Side-chain swaps in an antibody Fv against a HigA antidote protein

A loop methionine sits in the middle of the site, between acidic side chains and a cluster of phenylalanines. It belongs to the target, a bacterial addiction module antidote protein of the HigA family. Every structure and binding change here is a computational prediction, and none is confirmed by measurement.

Target sequence: MIRVPTHREPTHPGEMLLEEFLQPMDITQRELAAAIHVPYQRINELVNKKRGVTPSTALRLARFFGVSADFWLNLQMRWDLFKAE

Starting Fv: VH: QVQLVQSGAEVKKPGASVKVSCKASGYTDTFQVFNWMRQAPGQGLEWMGWIYSVEDRTKYADKFQGRVTFTLDTSISTAYMELSRLRSDDTAVYYCARFLPTDYLVLGYWGQGTLVTVSS VL: DVVMTQSPLSLPVTLGQPASISCRSSQSLLWVLGQSLLHWYLQKPGQSPQLLIYKASNRYSGVPDRFSGSGSGTDFTLKISRVEAEDVGVYYCMQTRQLPLTFGQGTKLEIK

This is the structural model for those sequences.
């Protein structure tokens, strides 16, 4: 990097979750939801960018994937700033 | 403390099938992935595939597609690998292994291995 | 498939001397946060493989600090600062970046 978002849009945490965590290892949204004890709809809405990641969800993802909660929250913060212009 | 205990050694004739078990203890997470590897005598390690504990989904390495079946009995925390139409080159030690709960995609727990000998 | 190539395949070492093992992948193993999904295992004679280093440079619990890992992307190195008799066995690198999971050919470390 320079880590510059293409077309001025940062990566949504849901897009990151789908493309870099779930798809490479063929993990379904339903499997993830069961594993972190959240409703399937919450994961589906996150992946489809209809929902952001909350601190609670970030902690659950961090525990499951072995990355920090800050990783997820920083993605969300960058997305929120972009949307606020 | 997670432990994986596998079934004992087996001797089989060509054309037969073998079923190896892998019992997990000390682990209560609902999402579990049981990986299966094998190692022919004097050779390296080869991934055979895995089974997810949620919905019993399986992924088989292409080489074993059609000959291997993974199953899981969650009530006794035991995974099974069945290999059919055995050939002499299936003689190997078969391992089950599981990922660490704290580090995604890191194989940290290995069973002791099960020797399967296929001889005519 | 990601091809994992180790060198050397045979590594005779004098006790107390350093050892170094190379692993190269045919595709980048780079993942999020600058991490690489490359792991090192030791299989001692007659035993199952045991995890030494995960995500290129992290020592697993209970692994002596004479073991270290380095590298990123496609080129990785495992180092033993001073070889001990208990380090004898076969060392494997392995990647979990994509399916199928693949191992290097192994490096047999022996005391000469």

Numbering is sequential along each chain and follows no antibody scheme. At the start, heavy-chain W50, Y104 and L105 and light-chain L99 surround target M25. Heavy-chain R57 pairs with target D26 and E31, while the first light-chain loop covers target F21, V67 and F71.

Trial 1 is heavy-chain F31L + Y104F, which shows a predicted gain in affinity over the start. Heavy-chain L31 keeps the contacts with target A35 and F64. Without its hydroxyl, heavy-chain residue 104 loses a hydrogen bond to the target F21 backbone and moves onto target I27 and F64, while light-chain K55 gains bonds to the backbone of target F65 and G66. The ring may sit better in this nonpolar spot, though neither swap is tested alone. Both carry forward.

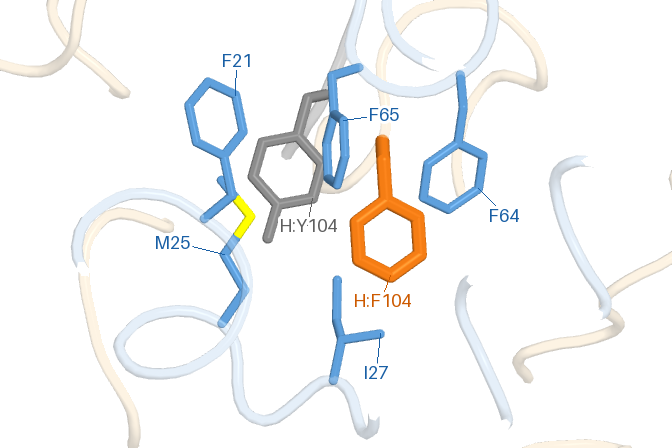
Heavy-chain Y104F, old side chain gray and new orange, with target F21, M25, I27, F64 and F65 in blue. Dashes in these pictures mark polar contacts in a single prediction; the text follows the consensus of the predictions, so the two can differ.

In trial 2, following heavy-chain L31H + light-chain R97L, the Fv is predicted to bind more weakly. The histidine still lies against target A35 and F64, but light-chain L97 cannot keep the salt bridge to target E20. Either the missing charge or a polar ring on a nonpolar patch could be responsible. Both swaps are dropped.

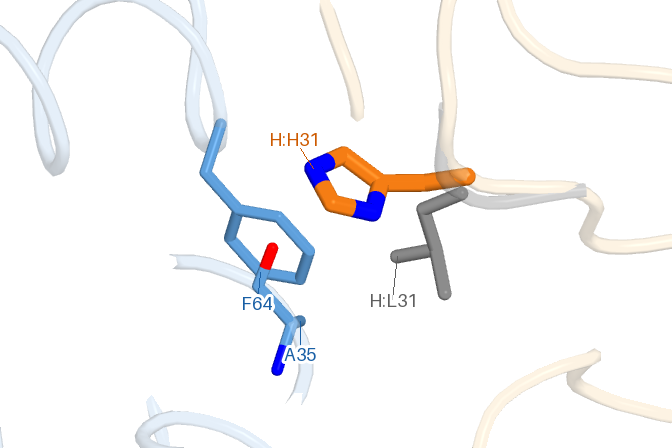
Heavy-chain L31H near target A35 and F64, with the old binder laid onto the new pose.

Trial 3 is heavy-chain T30V + light-chain R97E, which, per the model, probably impairs recognition severely. No reliable pose emerges, so only the old contacts offer clues. Valine lacks the hydroxyl that likely bonds to the target A34 backbone, and glutamate would put a like charge opposite target E20. Neither is kept.

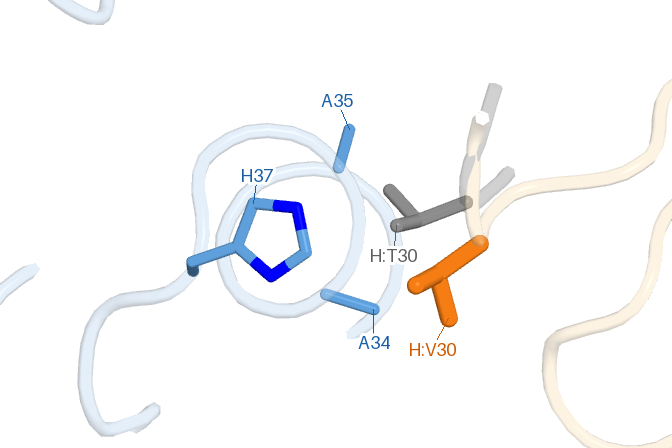
Heavy-chain T30V laid onto the earlier design's pose, with target A34, A35 and H37.

Trial 4, light-chain W31Y, shows a computed loss of affinity against the best design so far. Tyrosine keeps the hydrogen bond to the target E20 backbone but gives up tryptophan's contacts with target F21, M25 and V67. The larger indole seems better able to span this hydrophobic surface, and it stays.

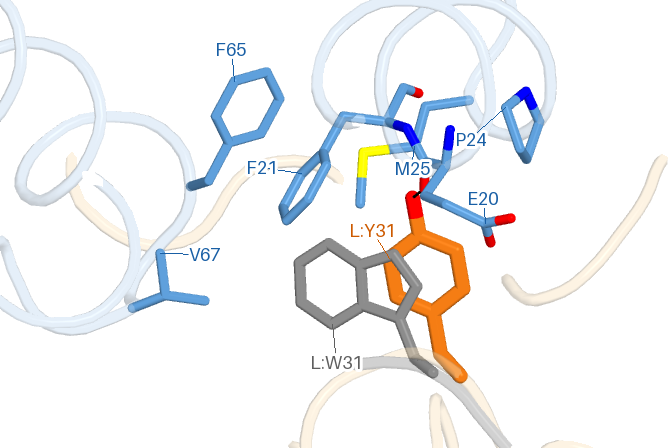
Light-chain W31Y with target E20, F21, M25 and V67.

In trial 5, following light-chain L99F, the Fv is expected to bind more strongly. Where leucine rests on target D26, phenylalanine reaches M25 as well, plausibly because a broad ring suits the polarizable methionine. The gain comes although light-chain R97 loses its salt bridge to target E20, so that bridge appears dispensable here. The swap carries forward.

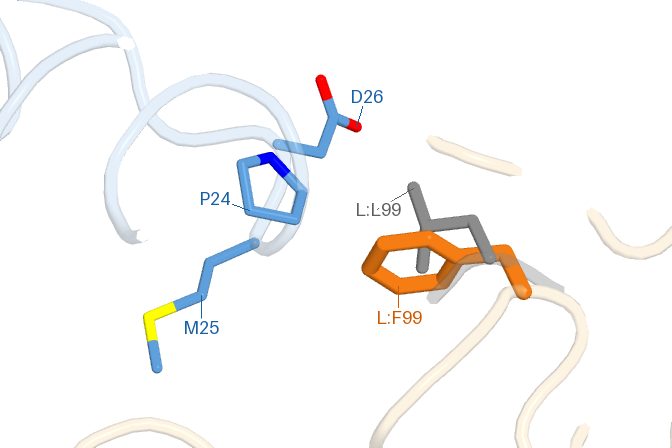
Light-chain L99F with target P24, M25 and D26.

Trial 6 is heavy-chain L31D + Y52R + R57W + light-chain R97Y, and modelled recognition is probably much poorer. Heavy-chain W57 lies on target I27, E31 and F64 but forfeits arginine's salt bridges to target D26 and E31. The pose shifts, leaving heavy-chain R52 against target F64 and heavy-chain D31 just grazing it. Lost charge pairing and charges beside an aromatic patch are plausible costs that cannot be separated. The set is dropped.

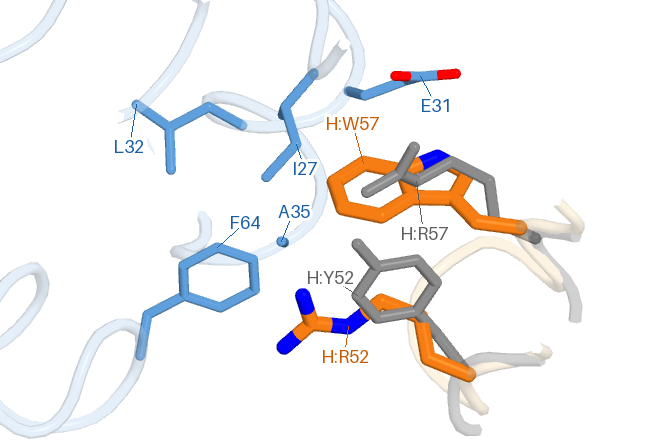
Heavy-chain R57W + Y52R with target I27, E31 and F64, the old binder laid onto the new pose.

Trial 7, heavy-chain Y52R + F99P + L105Y + light-chain Q35M, shows a predicted gain in affinity over the best design so far. This time, with heavy-chain R57 in place, R52 beside it forms a salt bridge with target E31, which tyrosine only leaned on, and bonds to the backbone of target M25 and D26. Heavy-chain Y105 keeps leucine's contact with target M25, adding target F65 and a bond to the F21 backbone. Light-chain M35 settles onto target V67, while heavy-chain position 99 has no lasting contact before or after. The credit belongs to the set, and all of it carries forward.

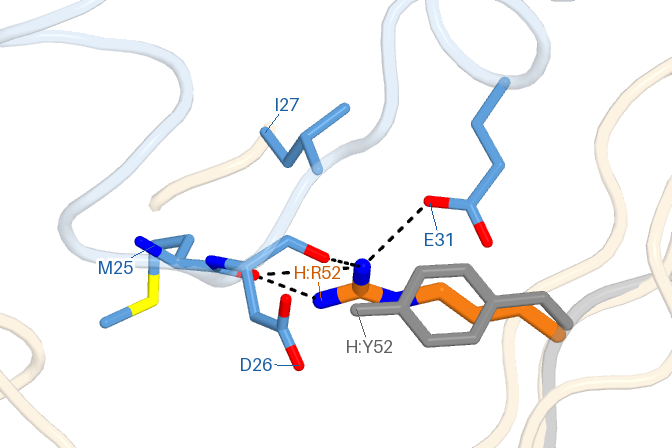
Heavy-chain Y52R with target M25, D26, I27 and E31.

In trial 8, following light-chain L33I, the Fv is predicted to bind about as strongly as before. Both isomers rest against target F71, suggesting that this contact is indifferent to where the side chain branches. Leucine stays.

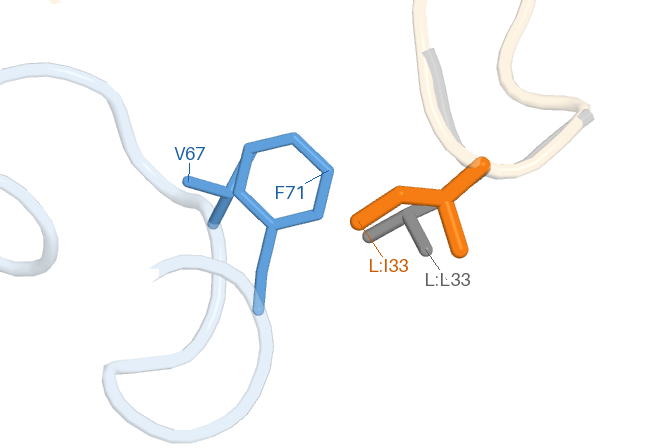
Light-chain L33I with target V67 and F71.

Trial 9 is heavy-chain S53P + E55D + Y105R + light-chain L33D, which, per the model, probably damages recognition badly. The variant has no trustworthy pose. Judging from the old contacts, arginine would bring charge to target M25 and F65, and the light-chain aspartate would do the same at target F71. Proline might also distort the second heavy-chain loop. None is kept.

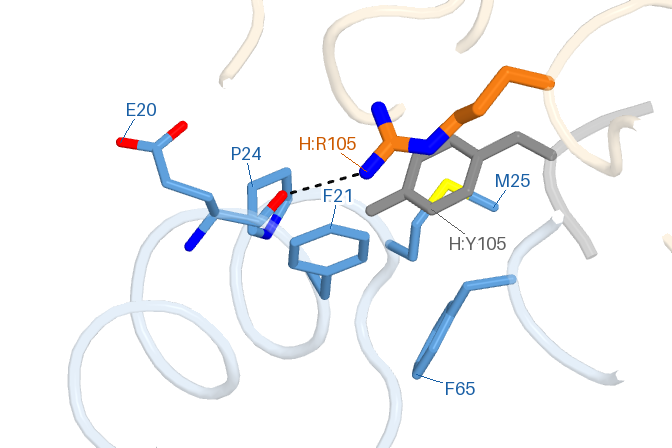
Heavy-chain Y105R with target F21, M25 and F65.

Trial 10, heavy-chain R52N, shows a computed loss of affinity relative to the best design so far. Asparagine hydrogen-bonds to target E31, but the salt bridge and the bonds to the target M25 and D26 backbone disappear. This lone swap suggests that arginine's reach and charge contribute, and arginine stays.

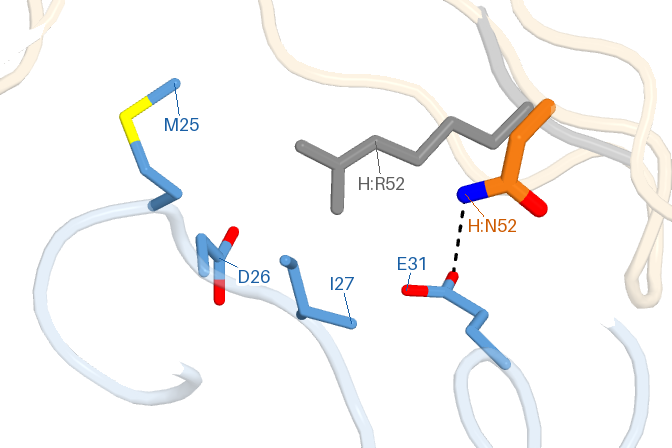
Heavy-chain R52N with target M25, D26, I27 and E31.

In trial 11, following heavy-chain V54M + F104Y + Y105L + light-chain W31V, predicted binding is weaker. Heavy-chain M54 spreads onto target R30 and E31, and heavy-chain Y104 keeps phenylalanine's contacts. Heavy-chain L105 holds only target M25, while light-chain V31 loses target F21 and V67 and merely brushes E20. Removing the tryptophan is a likely cost, given trial 4. The set is dropped.

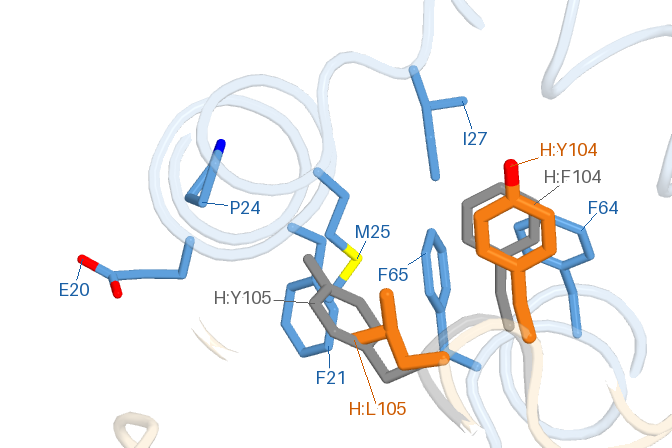
Heavy-chain F104Y + Y105L with target F21, M25, I27, F64 and F65.

Trial 12 is heavy-chain F104L + Y105W + light-chain T96Y + R97E, which the model says probably impairs recognition. The heavy-chain pair largely keeps its hydrophobic contacts, and light-chain Y96 gains a hold on target M25. However, the light-chain R97 bridge to target E20, present again in the best design so far, is lost, as are the light-chain M35 contact with target V67 and the light-chain K55 bond to target F65. An acid near target E20 may contribute, as in trial 3. Nothing carries forward.

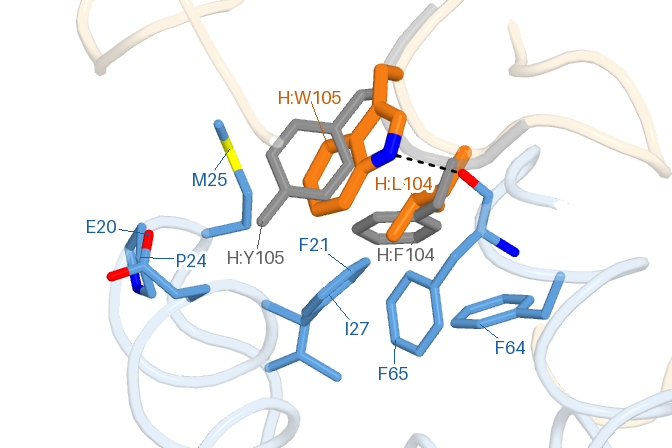
Heavy-chain Y105W + F104L with target F21, M25, I27, F64 and F65.

Trial 13, heavy-chain R52S + E55D + light-chain L33F + F99R, shows a predicted drop in affinity. Serine, like asparagine earlier, hydrogen-bonds to target E31 without replacing the salt bridge or backbone bonds. The shorter heavy-chain D55 lets go of target T28 and R30. Light-chain F33 and R99 still meet target F71 and M25 respectively, so the heavy-chain shortenings look the likelier cause. All are dropped.

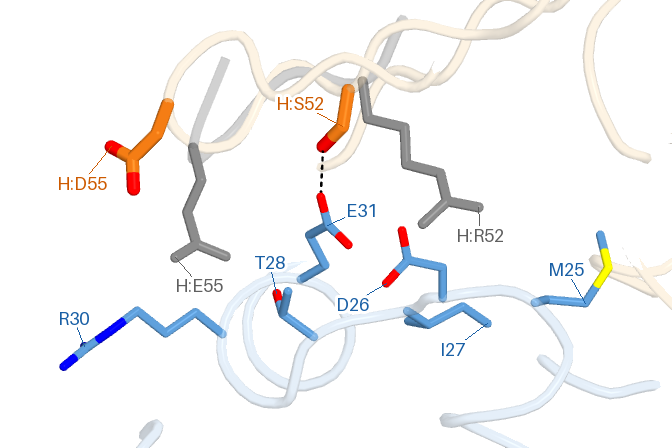
Heavy-chain R52S + E55D with target M25, D26, T28, R30 and E31.

In trial 14, following heavy-chain R57G, the Fv is predicted to bind far more weakly. Glycine gives up the salt bridges to target D26 and E31, the bond to the D26 backbone and the contact with target T28. Neighbouring heavy-chain R52 also loses its bond to target M25. Arginine apparently anchors this acidic patch, and it stays.

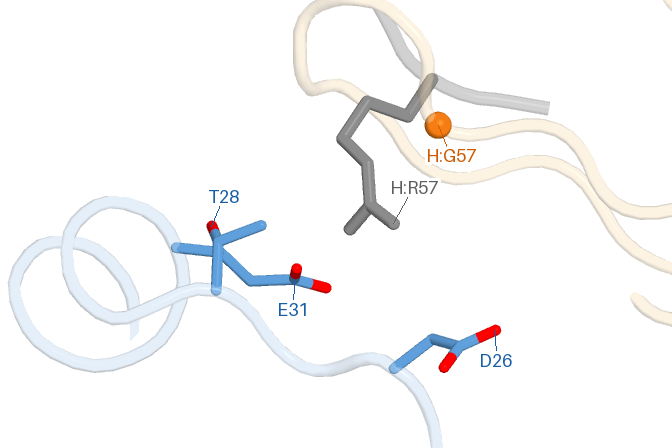
Heavy-chain R57G with target D26, T28 and E31.

Trial 15 is heavy-chain Y105L, which, per the model, probably leaves recognition intact. Leucine keeps target M25 but loses target F65 and the F21 backbone bond, while light-chain W31 regains target M25. Tyrosine's extra contacts thus seem replaceable, which points to other swaps as the drivers in trials 7 and 11. With no predicted gain from leucine, tyrosine stays.

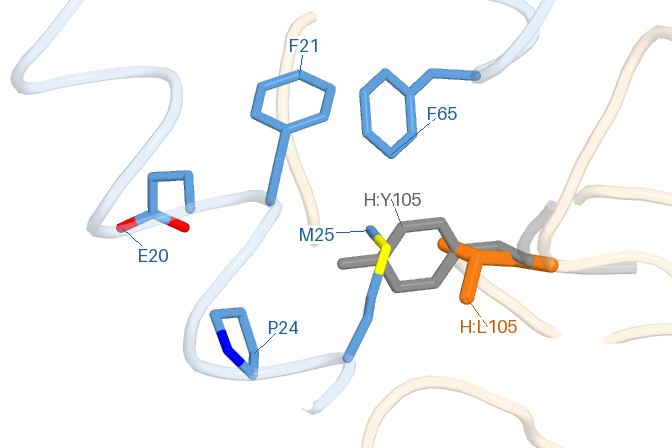
Heavy-chain Y105L with target F21, M25 and F65.

The overall best is the trial 7 design, predicted to bind far better than the start, with a confidently modelled interface. It carries heavy-chain F31L + Y52R + F99P + Y104F + L105Y and light-chain Q35M + L99F.

Final Fv: VH: QVQLVQSGAEVKKPGASVKVSCKASGYTDTLQVFNWMRQAPGQGLEWMGWIRSVEDRTKYADKFQGRVTFTLDTSISTAYMELSRLRSDDTAVYYCARPLPTDFYVLGYWGQGTLVTVSS VL: DVVMTQSPLSLPVTLGQPASISCRSSQSLLWVLGMSLLHWYLQKPGQSPQLLIYKASNRYSGVPDRFSGSGSGTDFTLKISRVEAEDVGVYYCMQTRQFPLTFGQGTKLEIK

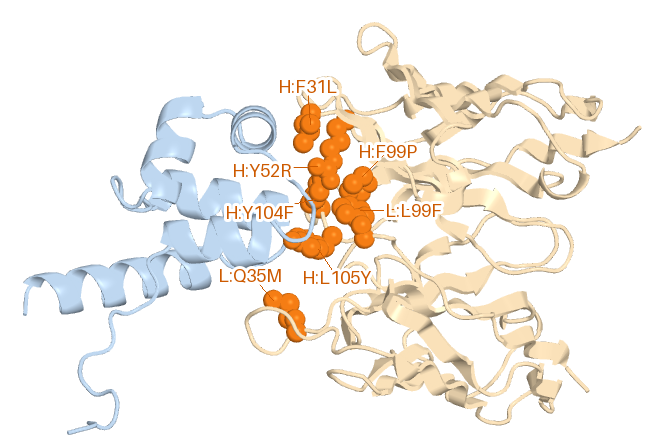
The whole final complex, target pale blue and binder pale orange, with side chains that differ from the start as orange spheres.

The predictions favor long, positive side chains facing target D26 and E31: arginine at heavy-chain 57 above all, and at heavy-chain 52. They also favor broad aromatics on the hydrophobic surface, with light-chain W31 over target F21 and V67 and light-chain F99 on target M25. Single swaps support each of these choices. Heavy-chain F104 on target I27 and F64, heavy-chain L31 on target A35 and light-chain R97 near target E20 have support only from combined swaps.

There is latitude at heavy-chain 105, where tyrosine or leucine covers target M25, and at light-chain 33, where leucine or isoleucine meets target F71. The predictions argue against shortening the heavy-chain arginines or shrinking the light-chain tryptophan and, less directly, against placing an acid near target E20 or charges against target F64, F65 and F71.